# Shaping a minibinder against a bacterial STAS domain

A protein surface that mixes nonpolar side chains with polar and charged ones poses a chemical problem. A binder must cover the nonpolar groups without stripping water from polar groups that it cannot then satisfy. Here a 92-residue helical minibinder was mutated against such a surface on a STAS domain-containing protein from *Pontibacterium*.

Target sequence: MREFNLPESCTVVSVRGLHRQLTELAASQSDVSLNASNVTAIDAASLQTLTAFIIAQNQSGKKTIWTGCSATFTDAVSLLGLKEQLGLL

Starting binder: SEEPLVKSFQALFNAYLQSDDKENDDFDKAFEKFYSSEEGQKIFAKMLKTGDPSAFFSPGMEEWLKENKDILMKNPELKKLYKALEEFFKKQ

Backbone model:
Amino acid sequence: MREFNLPESCTVVSVRGLHRQLTELAASQSDVSLNASNVTAIDAASLQTLTAFIIAQNQSGKKTIWTGCSATFTDAVSLLGLKEQLGLL
Amino acid sequence: SEEPLVKSFQALFNAYLQSDDKENDDFDKAFEKFYSSEEGQKIFAKMLKTGDPSAFFSPGMEEWLKENKDILMKNPELKKLYKALEEFFKKQ
Repeated sequence: MREFNLPESCTVVSVRGLHRQLTELAASQSDVSLNASNVTAIDAASLQTLTAFIIAQNQSGKKTIWTGCSATFTDAVSLLGLKEQLGLL
Repeated sequence: SEEPLVKSFQALFNAYLQSDDKENDDFDKAFEKFYSSEEGQKIFAKMLKTGDPSAFFSPGMEEWLKENKDILMKNPELKKLYKALEEFFKKQ
């Protein structure tokens, strides 16, 4: 299982870097653990990119789990109603 | 029934995700400015939450398209997006 730590700032100005890293993870065809414990800034661009990654992983039969979530990350996911899509029920 | 419009908006975001800062600076700045605005955040958040493309049918999106027409028309995929949304707003 590959481990990926989300950067502290996950916003539209940084989302291209996040997308490239997630694309590399998807190409590895591995199960992935995601850690959002250090996230202090996040917006819908990064959440859209994460959601697309998790959907693609599920469609490829790969598991994605969350090993940690900051309050900032959890609040943003709840505000946008994305708990189910991100597997954070 | 909104599939062509949804694909057009996905193409806009995908174009930004794959953009090279060196070659698409004007588009990148225009997209980041809109996305970071209060109106842009509401539109993209609503689309992400609901999957309903009607979230993109707002005065803020129409204004942004008009302000950035020349930039959008330089890219064939974004030109399709611009034309699709322009036609939709005319039918309002």

All structures and effects on binding were computed, with a model's assessment of each interface standing in for measurement. Every trial was made on, and compared with, the best design so far, called the parent. Mutations always refer to the binder.

## The binder's helices and the target's V15–H19 stretch

Trial 1 combined Y16D/L48Y, in helices 1 and 3, and predicted affinity decreased. Neither the starting binder nor this variant could be placed reliably on the target, so no contact explained the difference and neither mutation could be singled out. The starting design remained the parent.

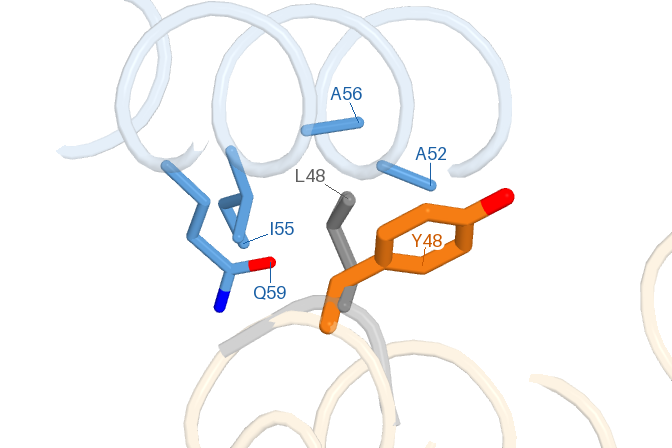
L48Y near target A52, I55, A56 and Q59, with the old binder laid onto the new pose; in close-ups the old side chain is gray, the new one orange and the target blue. The close-ups each come from a single predicted structure, whose polar contacts are dashed; the text goes by what most predictions agree on, which may be fewer bonds.

Trial 2 made D28I in helix 2, and predicted affinity increased greatly. The binder now took up a defined position, with I28 against target R16. Although arginine ends in a charge, its hydrocarbon stem can accept a nonpolar partner. That contact may have helped, though it hardly accounted for the whole interface settling into place. This variant became the parent.

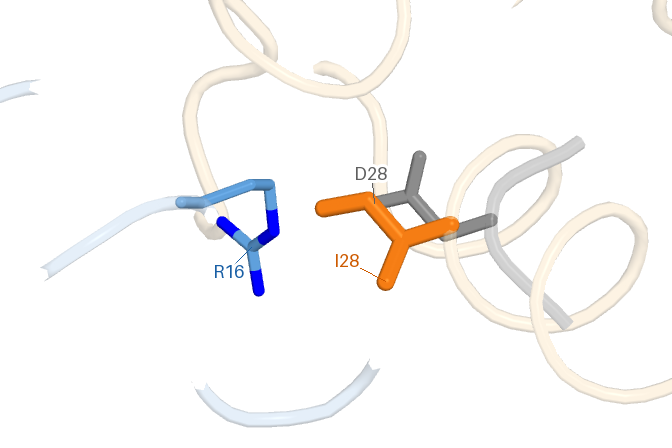
D28I beside target R16.

In trial 3, L17F in helix 1 was predicted to impair binding severely. The leucine had nestled against target V15 and H19, whereas the phenylalanine variant had no dependable placement at all. Both side chains are hydrophobic, so the likely difficulty was fitting a larger, rigid ring into the leucine's space. L17 was retained.

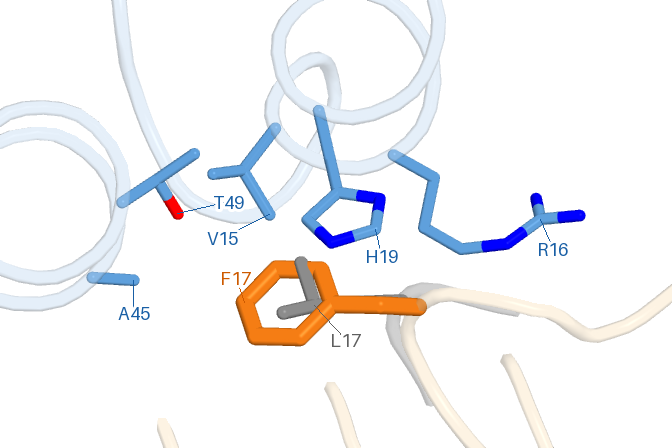
L17F among target V15, R16, H19, A45 and T49.

## Helix 3 and the surface around target Q48

Trial 4 introduced L48I and left predicted affinity essentially unchanged. Like the leucine, the isoleucine lay against target A44, Q48 and L82. This patch apparently accepted either branching pattern in an aliphatic side chain of that size. The parent kept L48.

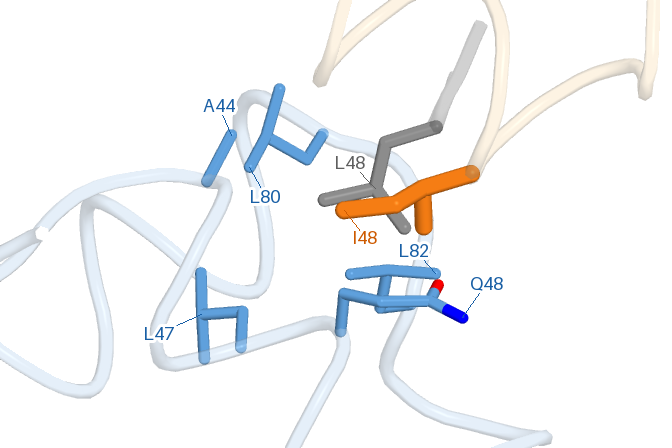
L48I with target A44, L47, Q48, L80 and L82.

With F44M/K49Q in trial 5, predicted affinity again stayed about level. M44 covered target A44 and A45 as the phenylalanine had, but lost the contact with target Q48. Q49 preserved the lysine's contact with target L80 and added a hydrogen bond to the backbone of target L79. The changes might have offset each other or each mattered little, and neither was carried forward.

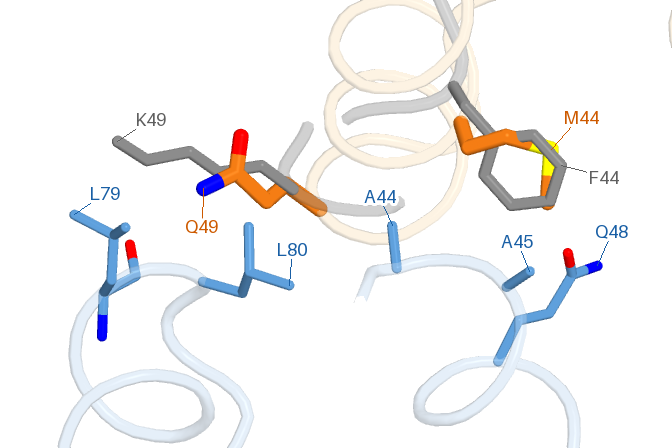
F44M/K49Q with target A44, A45, Q48, L79 and L80.

Trial 6 tested F13T in helix 1, and predicted affinity was much lower. The phenylalanine ring had rested on target A45 and Q48, while the short threonine only grazed Q48. A new contact between binder A45 and target L80 did not compensate. The loss suggested that position 13 needed a large nonpolar side chain to reach across the interface, and F13 stayed.

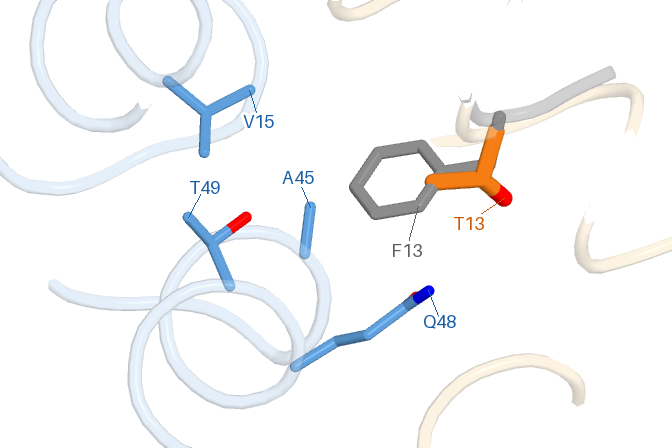
F13T with target V15, A45, Q48 and T49.

F44R, in trial 7, also caused a large decrease in predicted affinity. The arginine still touched target A44 and Q48 and even hydrogen-bonded to Q48, but it gave up target A45. Partly burying a charge beside the alanines probably cost more than the hydrogen bond returned. The mutation was discarded.

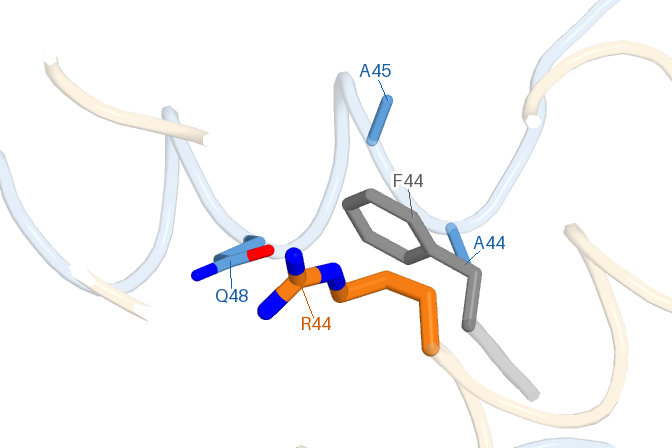
F44R facing target A44, A45 and Q48.

## Outlying positions and target H19

Trial 8 made I43M in helix 3, and predicted affinity increased. Neither side chain had a persistent contact with the target, so the interface offered no direct explanation. Methionine generally suits helices better than isoleucine does and may have altered the binder's internal packing, but this was conjecture. I43M was carried forward.

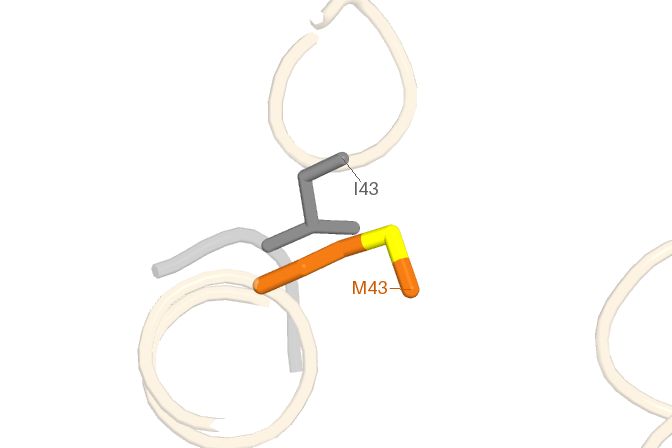
I43M, with no target residue close enough to be drawn.

In trial 9, E86A in helix 5 made no appreciable difference to predicted affinity. Neither the glutamate nor the alanine engaged the target consistently, so the charge there seemed dispensable. The parent was unchanged.

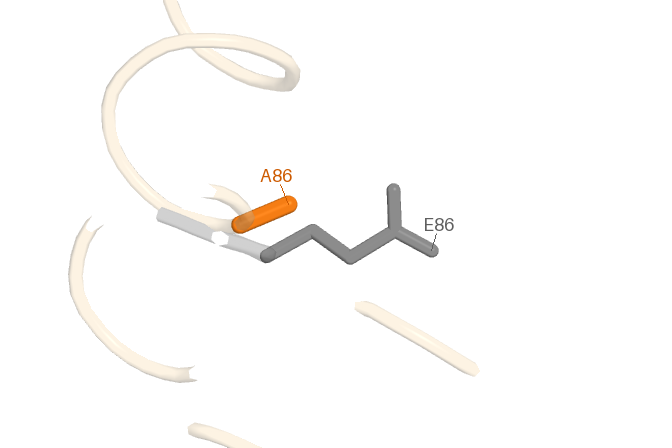
E86A, with no target residue near enough to show.

Trial 10 introduced L17Q, which was predicted to impair binding. The glutamine stayed against target H19 and formed a hydrogen bond to target T49, but the contact with target V15 disappeared. Elsewhere, binder E32 gained a salt bridge to target R16. The new polar interactions apparently did not repay the lost hydrophobic contact. Together with L17F, this suggested that position 17 needed both nonpolar character and moderate size, and the leucine was kept.

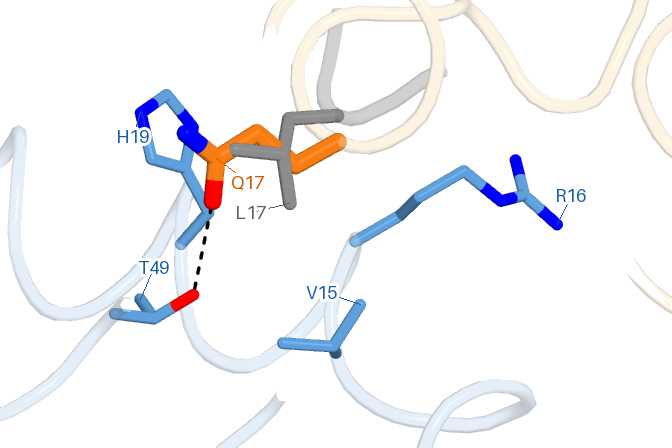
L17Q with target V15, R16, H19 and T49.

## Target Q48 and the edges of the site

Trial 11 made F44H, and predicted affinity was higher. The histidine ring covered target A44 and A45 as the phenylalanine had, and it replaced simple packing against target Q48 with a hydrogen bond. Arginine had also bonded to Q48, but histidine did so while covering both alanines, and it can remain uncharged. That combination was the likely advantage, and H44 entered the parent.

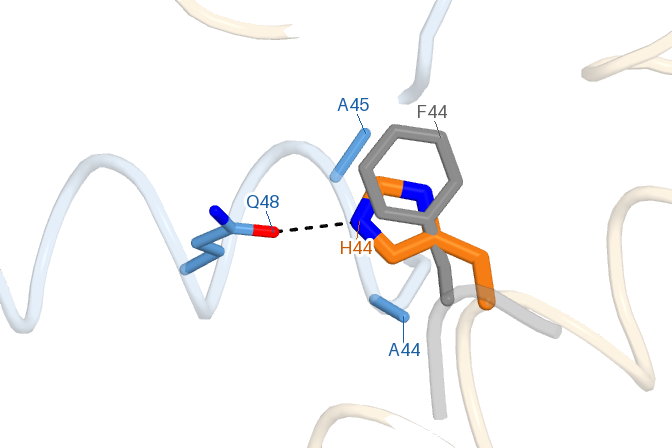
F44H facing target A44, A45 and Q48.

Trial 12 paired Q10N/Y35F, in helices 1 and 2, and was predicted to improve binding. Q10 had only brushed target Q48, whereas the shorter N10 hydrogen-bonded to it. Meanwhile, the firm contact between Y35 and target V12 became marginal with F35. The new hydrogen bond was a plausible source of the gain, but the mutations were never tested separately. Both were carried forward.

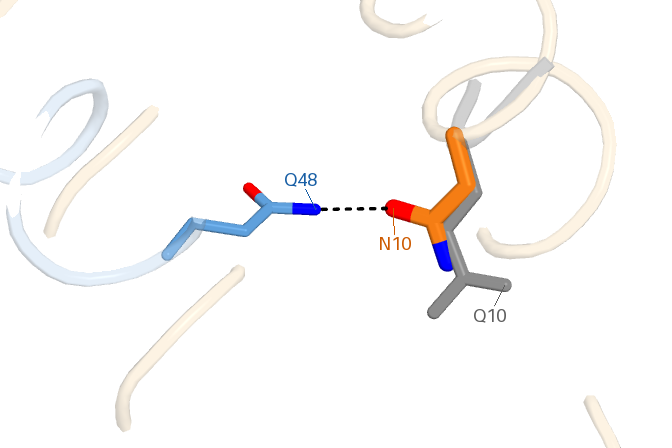
Q10N beside target Q48.

After A45S/K49R in helix 3, in trial 13, predicted affinity was about the same. The serine, like the alanine, only skimmed target A44 and L80. R49 still lay against target L80 but lacked the hydrogen bond that K49 made to the target L79 backbone in this parent. That bond therefore seemed inessential, and the pair was not adopted.

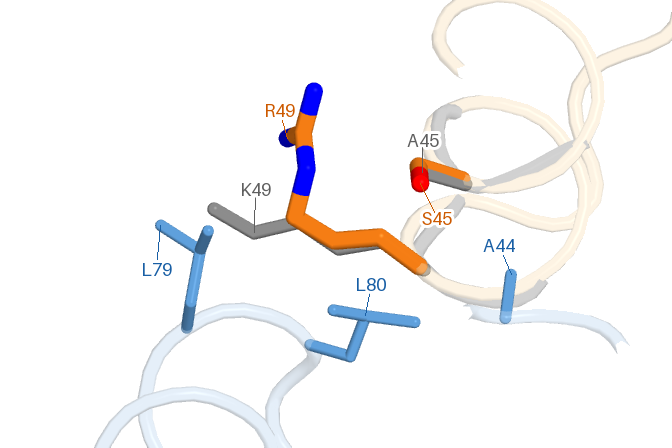
A45S/K49R with target A44, L79 and L80.

Trial 14 enlarged a ring with H44W, and predicted affinity held steady. Tryptophan also carries a ring NH, and it preserved both the cover over target A44 and A45 and the hydrogen bond to target Q48. Other contacts shifted. Binder F13 reached target V15, binder S36 met target V12, and binder Q41 bonded to the target A44 backbone, while binder L48 lost target L47 and L82. The extra bulk seemed to redistribute contacts without net benefit, so H44 remained.

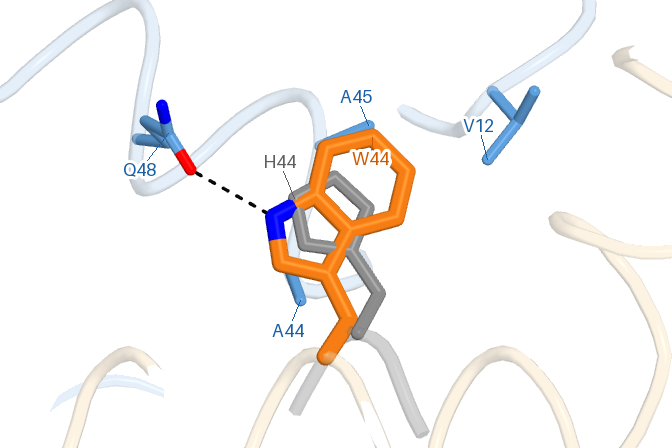
H44W with target V12, A44, A45 and Q48.

In trial 15, Q18K in helix 1 had no clear effect on predicted affinity. Both side chains made only glancing contact with target H19, consistent with an edge position that tolerated a charge. The parent kept Q18.

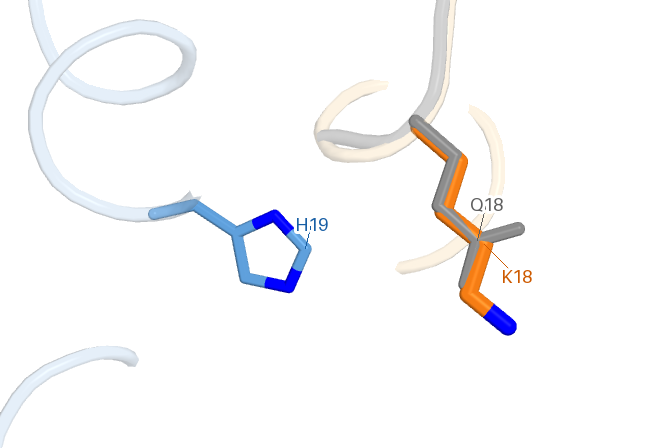
Q18K near target H19.

Trial 16 restored two starting residues with I28D/H44F, and predicted affinity decreased. D28 formed a salt bridge with target R16 in place of the isoleucine's packing. Around that arginine, binder D21 exchanged its own salt bridge for a packing contact, and binder S19 traded its backbone hydrogen bond for another hydrogen bond. F44 touched target A44, A45 and Q48 but could not hydrogen-bond to Q48, and binder F13 gained target V15. The loss could not be divided between the mutations, although it agreed with the earlier single changes at both positions. The parent was retained.

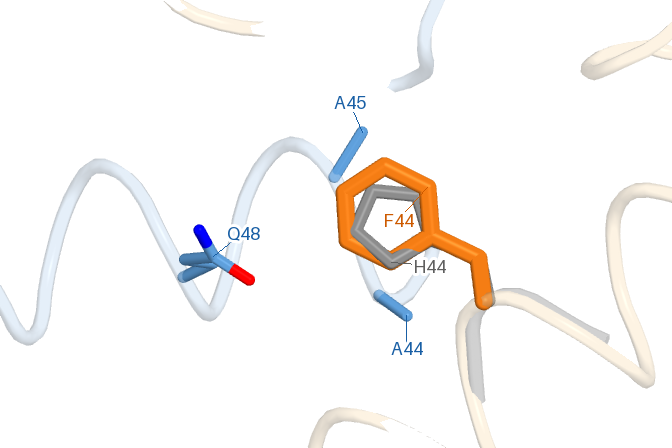
H44F facing target A44, A45 and Q48.

## What the target wants from a binder

The best design came from trial 12 and carried Q10N/D28I/Y35F/I43M/F44H. Its predicted affinity was far higher than that of the starting binder, and its interface was modelled with confidence.

Final binder: SEEPLVKSFNALFNAYLQSDDKENDDFIKAFEKFFSSEEGQKMHAKMLKTGDPSAFFSPGMEEWLKENKDILMKNPELKKLYKALEEFFKKQ

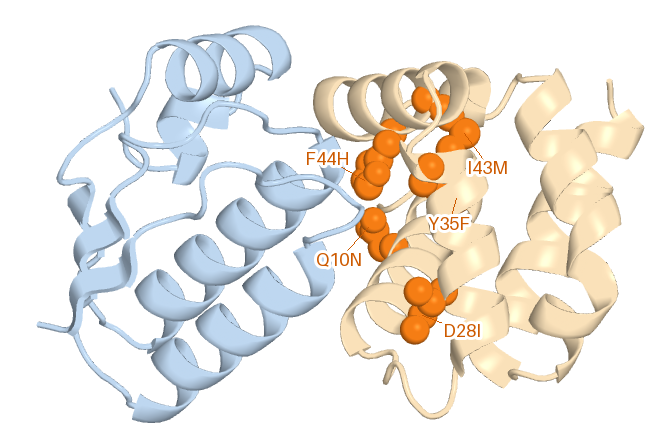
The whole final complex, with the target pale blue, the binder pale orange and the side chains that differ from the start as orange spheres.

The predictions favored a nonpolar core. Binder F13 supplied a large ring over target A45 and Q48, and binder L17 a medium aliphatic side chain against target V15 and H19. At position 48, leucine or isoleucine served for the patch around target A44 and L82.

Around target Q48, the predictions favored uncharged hydrogen-bonding partners. Histidine or tryptophan at position 44 provided one while covering the neighboring alanines. Binder N10 provided another, though its benefit was seen only together with F35. Beside target R16, isoleucine was preferred to aspartate at position 28, with binder S19 and D21 supplying the polar contacts. Methionine was favored at position 43 for reasons the contacts did not reveal.

Binder Y16, F31 and E32 lined target V12 and V13, and binder Q41 bonded to target D43, but none was tested alone. Positions 18, 45, 49 and 86 tolerated the changes tried. The predictions argued against a small polar residue at 13, a bulky ring or an amide at 17, and arginine at 44, and they did not reward a new hydrogen bond that came at the expense of covering target V15 or A45.